On one face of this DRTGG domain-containing protein from an Erysipelotrichaceae bacterium, a glutamate sits in a loop just past a helix ending in two leucines, placing a negative charge beside a greasy patch. The binder was a 113-residue nanobody, and a script chose replacements one at a time, each made on the current lead. Every structure and binding effect here was inferred by computation, and none was observed in an experiment.

The target sequence, possibly one domain of the full protein: MKISELIEKTGFSLATRNLETEAEVTGVYCGDLLSWVMGRGEPGQAWITVQVHNNVIAVALLREFSCVIIADGAMVSEDLIQKAEEEQLVLIESKLPVYETAQKLNALGL

The starting nanobody: EVQLVESGGGVVQPGGSLRLSCVASRIITRLKRVAWYRQTPGNQRDWLATIFPVLPNHYADSVKGRFTVSRDNAKNTVYLQMNSLRPEDTALYYCRDGIRRYWGQGTLVTVSS

Here is the predicted structure of the unmutated complex.
């Protein structure tokens, strides 16, 4: 499933509006502890987290996640968006808590 | 389809140094985020280092302090400087374009006395 299809079907908001959304999403990883995410994340996964620190970008790129979904309405700063766009990492925002955010992706077959 | 070319591998004694290079096959492909990996037979590729356009470079604990990633934008080339080499560093070394997610064909590094 492409990121663009994921956004359309979930109704989540694209934060990195200057980026293309054609990459494939192959799975989902949920978690906020960056050391665990570095050990367990897999390429192509959409990463659901409430973390908004710059290290989120580095971890996502090192694990080669397809996108990051910032859940639970956590505030995504302009600085984080700008850095993500420069690194070509797609950021998406969900107002739903982590579990309900994951349920929406699971309902799409992810 | 090969989009990246690694070079600079070879045979070196323990404690020695090598510098690997990564270039794009097509002249118009600008290297931005590039990662280095290595692979031994029967194992998955291990991440070593990543050079970012706008973030600090990151290194795996196993090579931190011995390996350095760098770039020369004029030559559109990314380097991996490997110092204090050990027999355990013997592997096939790959660069990977982090944006386009292409791999190179690899360059062999052998560290033996």
């Amino acid at each position: 499933m492409k990121i663009s299809e994921l956004i359309e079907k979930t109704g989540f908001s694209l934060a990195t509006r200057n980026l293309e959304t054609e990459a494939e999403v192959t799975g989902v990883y949920c978690g906020d502890l960056l050391s665990w995410v570095m050990g367990r994340g897999e390429p192509g996964q959409a990463w659901i987290t409430v973390q908004v620190h710059n290290n989120v970008i580095a971890v996502a790129l090192l694990r080669e996640f397809s996108c990051v979904i910032i859940a639970d309405g956590a505030m995504v700063s302009e600085d984080l968006i700008q850095k993500a766009e420069e690194e070509q990492l797609v950021l998406i925002e969900s107002k739903l808590p982590v579990y309900e955010t994951a349920q929406k992706l699971n309902a799409l077959g992810l | 389809e090969v989009q990246l070319v690694e070079s600079g591998g070879g045979v070196v004694q323990p404690g020695g140094s090598l510098r690997l290079s990564c270039v794009a096959s097509r002249i118009i492909t600008r290297l931005k985020r590039v990662a280095w990996y290595r692979q031994t037979p029967g194992n998955q590729r291990d991440w070593l280092a990543t050079i970012f356009p706008v973030l600090p470079n990151h290194y795996a604990d196993s090579v931190k302090g011995r390996f350095t990633v760098s770039r020369d934008n004029a030559k559109n080339t990314v380097y991996l400087q490997m110092n204090s080499l050990r027999p355990e560093d013997t592997a096939l070394y790959y660069c990977r374009d982090g944006i386009r997610r292409y791999w190179g064909q690899g360059t062999l590094v052998t560290v033996s006395s």

Residues are numbered sequentially along each chain, without an antibody numbering scheme. The starting design, which served as the first lead, could not be placed on the target with confidence.

## Candidate 1: I99K

The predicted effect of I99K on binding was unfavorable. It exchanged a branched hydrocarbon in the nanobody's CDR3 for a flexible, positively charged lysine. Neither version had a reliable pose, so no contact could explain the difference.

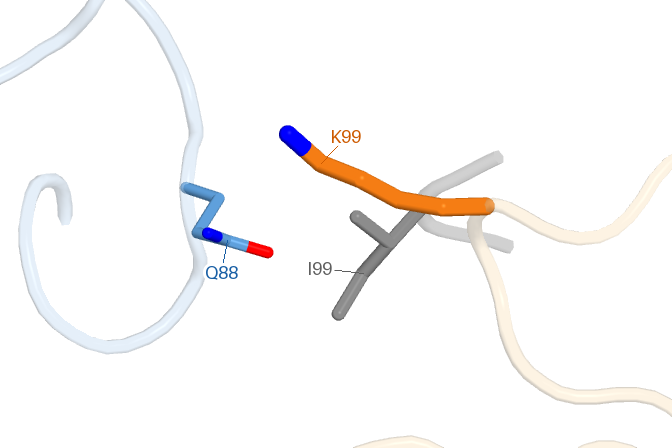
I99K near target Gln88, with the old side chain in gray, the new one in orange and target residues in blue. Only one of the repeated predictions is pictured each time, with dashes for its possible hydrogen bonds; the description keeps to bonds found in a majority of the models.

## Candidate 2: F52V

The modelled grip of the F52V variant loosened. Valine offered much less hydrophobic surface than the CDR2 phenylalanine, but with both poses uncertain, lost packing was only a guess.

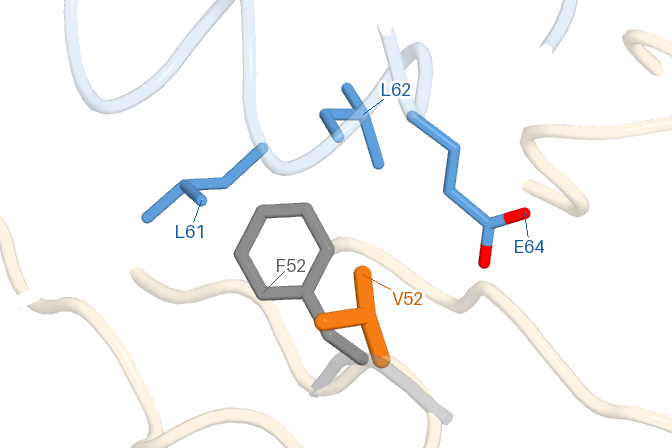
F52V near target Leu61, Leu62 and Glu64, with the old binder laid onto the new pose.

## Candidate 3: F52W

With F52W in the binder, predicted binding went down. A larger ring system at the same CDR2 position still gave no dependable pose. Neither shrinking nor enlarging Phe52 had helped.

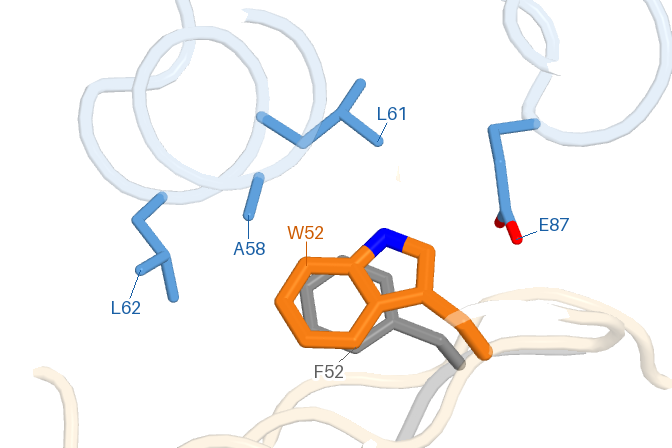
F52W near target Ala58, Leu61, Leu62 and Glu87.

## Candidate 4: I99L

For I99L, the model expected binding to fall. Leucine kept the size and greasiness of the CDR3 isoleucine and moved only its branch point. The complex remained too uncertain to show why that mattered.

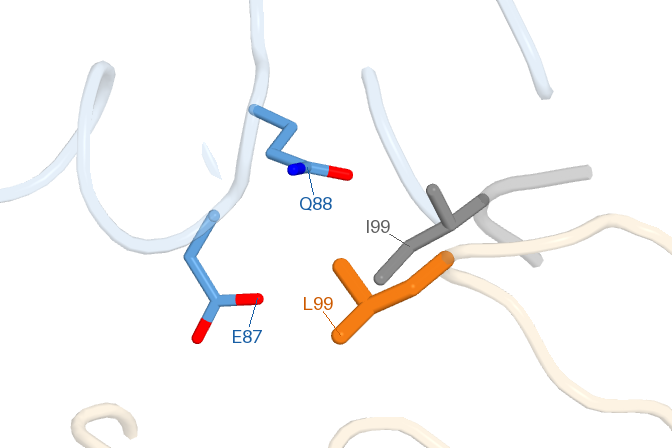
I99L near target Glu87 and Gln88.

## Candidate 5: R33T

As for R33T, the binder was predicted to bind worse. A long, positive CDR1 side chain became short and neutral, and the nanobody still found no settled position.

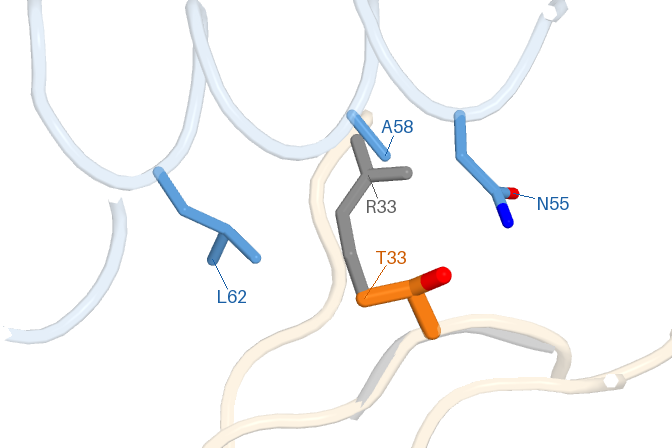
R33T near target Asn55, Ala58 and Leu62, with the old binder laid onto the new pose.

## Candidate 6: V54Y

V54Y probably impaired binding, according to the model. It put a bulky phenol ring where CDR2 had a compact valine, with no trustworthy contacts before or after.

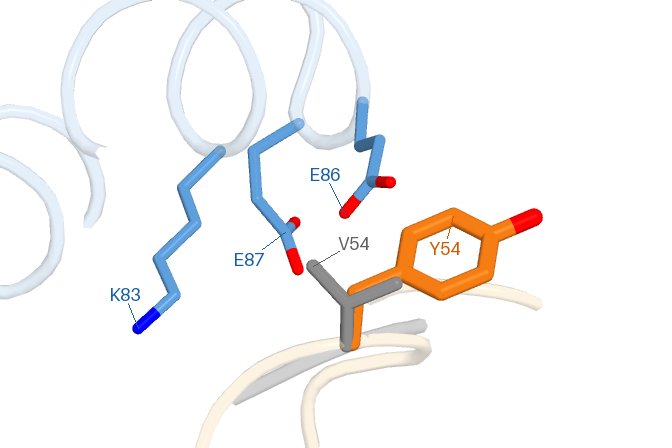
V54Y near target Lys83, Glu86 and Glu87.

## Candidate 7: H58F

H58F had an unfavorable computed effect on binding. Phenylalanine kept a flat ring in CDR2 but gave up histidine's hydrogen-bonding nitrogens. The placement stayed unresolved, and so did the cause.

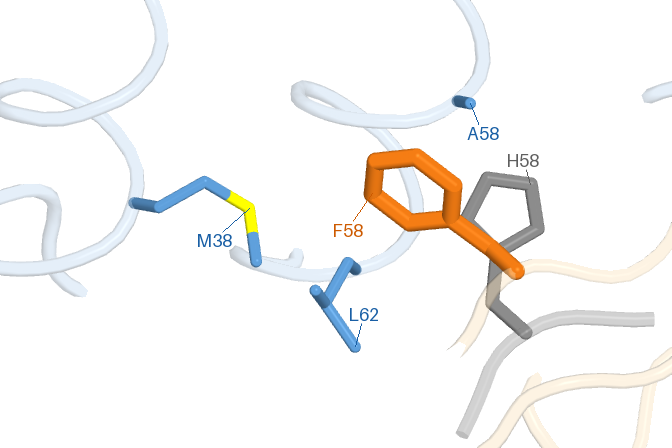
H58F near target Met38, Ala58 and Leu62.

## Candidate 8: I99E

The predicted hold of the I99E variant on the target weakened, again without a credible pose. Positive, negative and similarly hydrophobic replacements had now all fallen short of Ile99 in CDR3, so charge alone seemed an unlikely explanation.

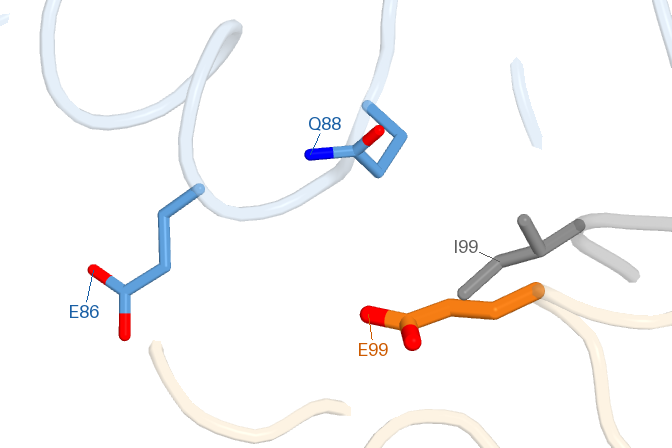
I99E near target Glu86 and Gln88.

## Candidate 9: R33Q

Making R33Q sent predicted binding down. Glutamine retained more of the CDR1 arginine's reach than threonine had, but it too lacked the charge. No firm pose was available to test that idea.

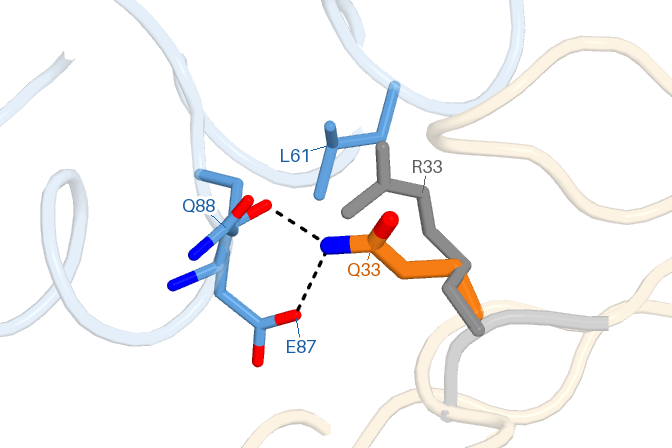
R33Q near target Leu61, Glu87 and Gln88.

## Candidate 10: R96D

The model expected binding to drop with R96D. This shortened a CDR3 side chain and reversed its charge, though an unreliable complex left the reason open. The starting design remained the current lead.

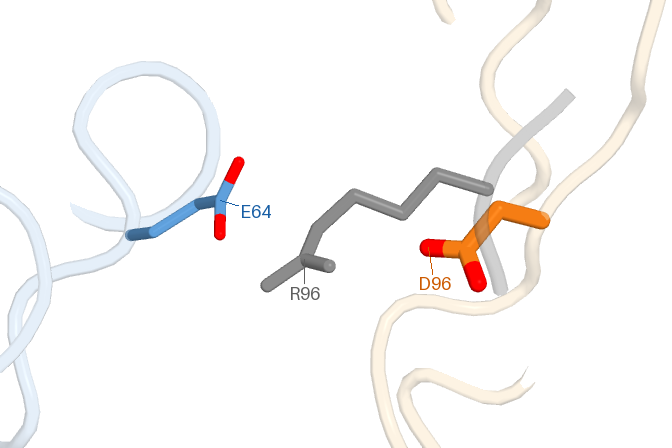
R96D near target Glu64.

## Candidate 11: L55T

With L55T, the binder ended up binding better in the prediction, and a confident pose appeared. In CDR2, the new Thr55 made hydrogen bonds to the target's Glu87 through both its backbone and its side chain.

Leucine has no side-chain group that can donate a hydrogen bond, whereas threonine holds a hydroxyl close to the main chain. That arrangement suits a glutamate, and it plausibly anchored the loop against the end of the target helix. L55T was carried forward.

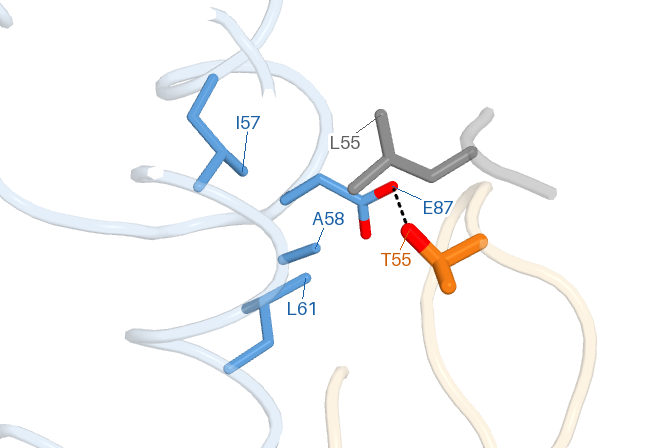
L55T near target Ile57, Ala58, Leu61 and Glu87.

## Candidate 12: R96E

R96E was predicted to impair binding severely. In the current lead, Arg96 of CDR3 formed a salt bridge with the target's Glu64, the acid beside the leucine pair. With glutamate in its place, the pose was no longer reliable. Turning an attraction into a meeting of two negative charges was the likely cause.

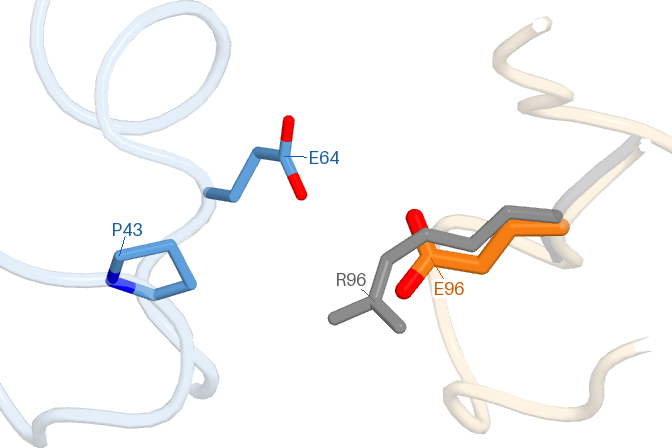
R96E near target Pro43 and Glu64.

## Candidate 13: R33L

The computed effect of R33L was strongly unfavorable. Arg33 in CDR1 had rested against the target's Leu61 and hydrogen-bonded to the backbone of its Gln88. With leucine, confidence in the pose vanished.

Arginine can pack with its stem while bonding with its tip, and leucine can only pack. Since threonine and glutamine had also fared worse on the starting design, the position seemed to need both length and a strong hydrogen-bond donor.

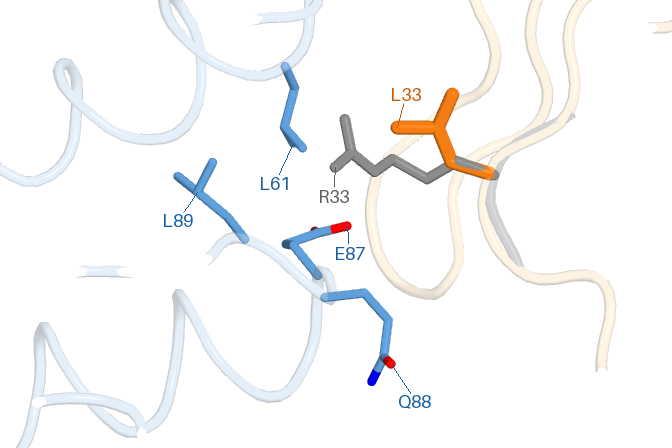
R33L near target Leu61, Glu87, Gln88 and Leu89, with the variant laid onto the earlier design's pose.

## Candidate 14: P53G

The modelled grip of the P53G variant loosened sharply. Pro53 had lain against the target's Glu87, and the glycine version could not be placed with confidence. Glycine removed that packing surface and freed a backbone that proline had restrained, perhaps unsettling the stretch of CDR2 that presented Thr55.

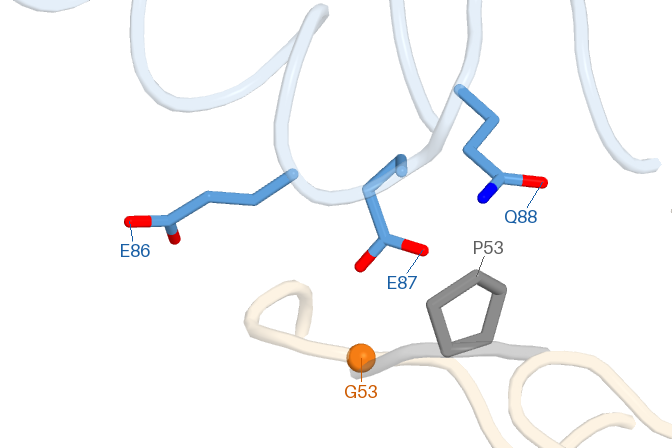
P53G near target Glu86, Glu87 and Gln88.

## Candidate 15: T50G

When T50G was made, predicted binding went up. Neither threonine nor glycine at this CDR2 position touched the target consistently, so the contact changes lay elsewhere. The binder's Arg33 gained packing against Gln88, and its framework Tyr37 gained both packing and a hydrogen bond with Glu64. Meanwhile, its Val54 lost contact with Glu86, and its Arg101 lost a hydrogen bond to the backbone of the target's Glu24.

Removing the side chain may have let nearby residues settle differently, although the contacts did not establish how. The current lead became L55T+T50G.

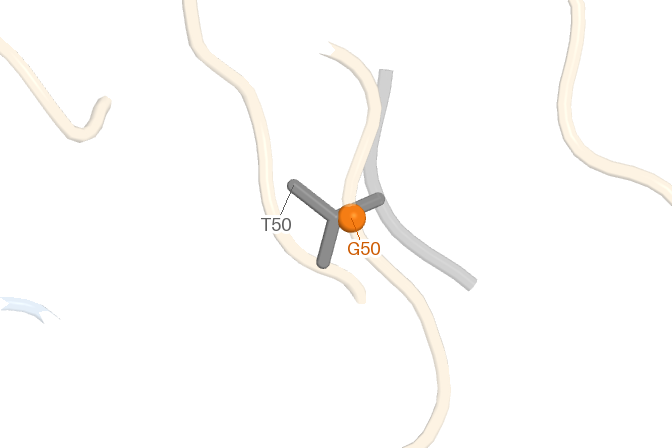
T50G, with no target residue close enough to be drawn.

## Candidate 16: R101G

For R101G, the model expected binding to rise substantially. Arg101 in CDR3 had touched the target's Ala23, Pro43, Gly44 and Ser66 and hydrogen-bonded to the backbone of Glu64. Glycine kept no lasting contact. However, the binder's Tyr37 and Arg96 both came to rest against Pro43, while its Val54 shifted its packing from Glu87 back to Glu86.

One reading is that the bulky arginine had kept better-fitting neighbors away from Pro43, though glycine's flexibility could also have helped CDR3 adjust. A side chain can make many contacts and still be a liability. R101G joined the current lead.

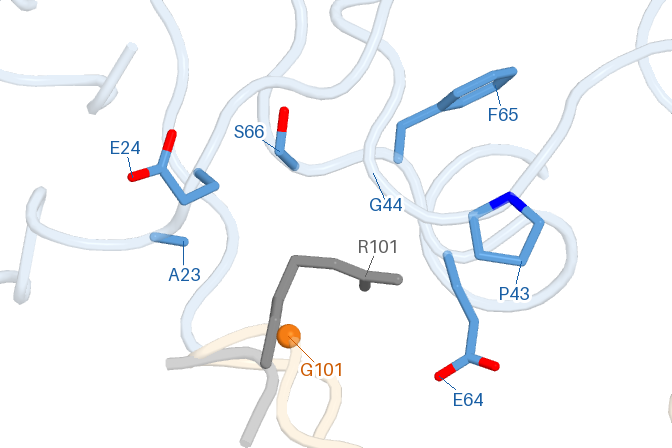
R101G near target Ala23, Glu24, Pro43, Gly44, Glu64, Phe65 and Ser66.

## Candidate 17: R96Q

As for R96Q, the binder came out much worse in predicted binding. Arg96 had packed against the target's Pro43 and Glu64 while forming its salt bridge, and glutamine held none of these contacts. The pose shifted, the binder's Tyr37 lost its packing and hydrogen bond with Glu64, and its Trp47 left Leu62.

Because glutamine is neutral, repulsion could not account for this result. Together with the aspartate and glutamate variants, it suggested that arginine's positive charge and reach helped hold the wider interface in place.

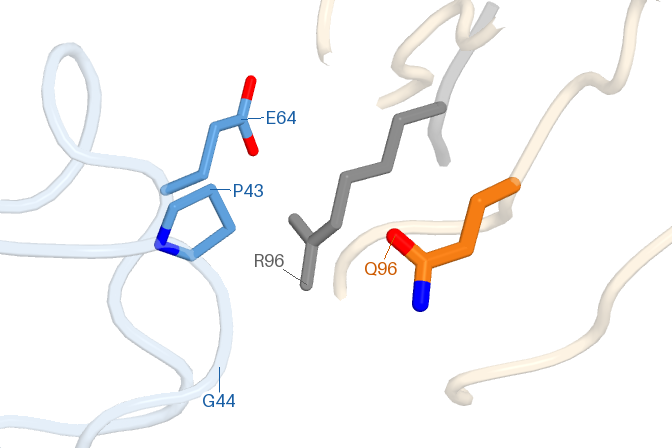
R96Q near target Pro43, Gly44 and Glu64.

## Candidate 18: F52Y

F52Y made essentially no difference to predicted binding. Tyrosine covered the target's Leu61 and Leu62 as phenylalanine had, and its hydroxyl found no steady partner. Elsewhere, the binder's Arg33 stopped packing against Gln88 and its Val54 against Glu86, with little net effect. The shared six-membered ring seemed to be what suited the leucines. The current lead kept Phe52.

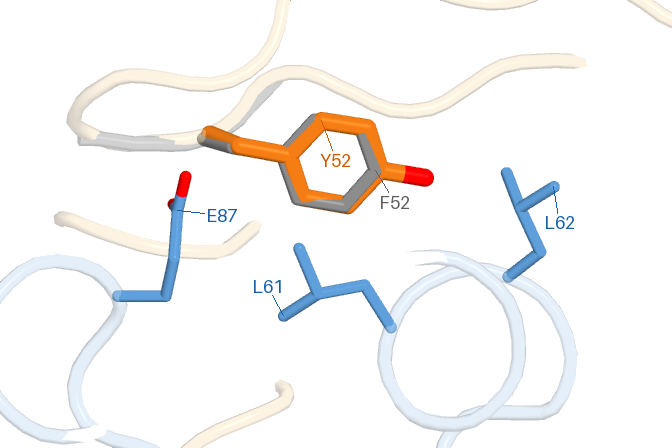
F52Y near target Leu61, Leu62 and Glu87.

## The resulting design

The best design overall was L55T+T50G+R101G, which had a confidently modelled interface and was predicted to bind far better than the start.

Its sequence: EVQLVESGGGVVQPGGSLRLSCVASRIITRLKRVAWYRQTPGNQRDWLAGIFPVTPNHYADSVKGRFTVSRDNAKNTVYLQMNSLRPEDTALYYCRDGIRGYWGQGTLVTVSS

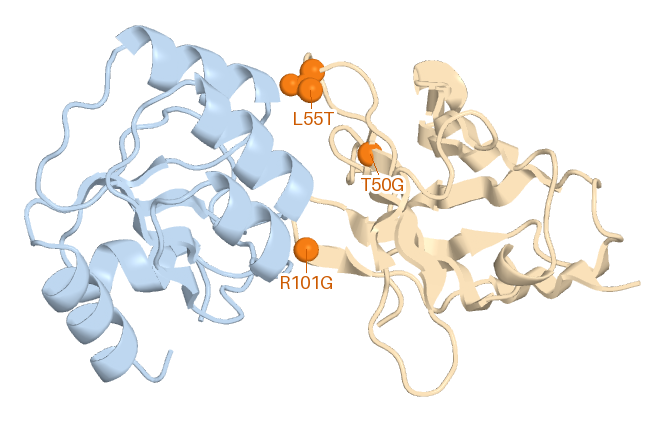
The whole final complex, with the target in pale blue, the binder in pale orange and the side chains that differ from the start as orange spheres.

## What this target wants

The predictions favored a long, positive side chain facing the target's Glu64. Binder Arg96 supplied it, supported by a hydrogen bond from Tyr37, and both joined Trp103 against target Pro43. The target's Leu61 and Leu62 suited aromatic cover, with phenylalanine or tyrosine at binder position 52 spanning both, and Trp47 and His58 meeting Leu62.

At target Glu87, the models favored a small hydrogen-bond donor, Thr55, on a loop carrying the rigid Pro53 and compact Val54. Binder Arg33 linked the two patches, packing on Leu61 and bonding to the backbones of Glu87 and Gln88. At the edge, binder Lys32 touched Gln88, Ile99 met Gln88 and Glu20, and Arg100 formed a salt bridge with Glu20. Lys32, Arg100 and the framework contacts were never varied, so their importance remained untested.

The predictions argued most strongly against an acidic or neutral replacement at binder position 96, a purely greasy one at 33, and glycine at 53. They did favor glycine at 50 and 101, where removing a side chain apparently let other residues sit better against the target.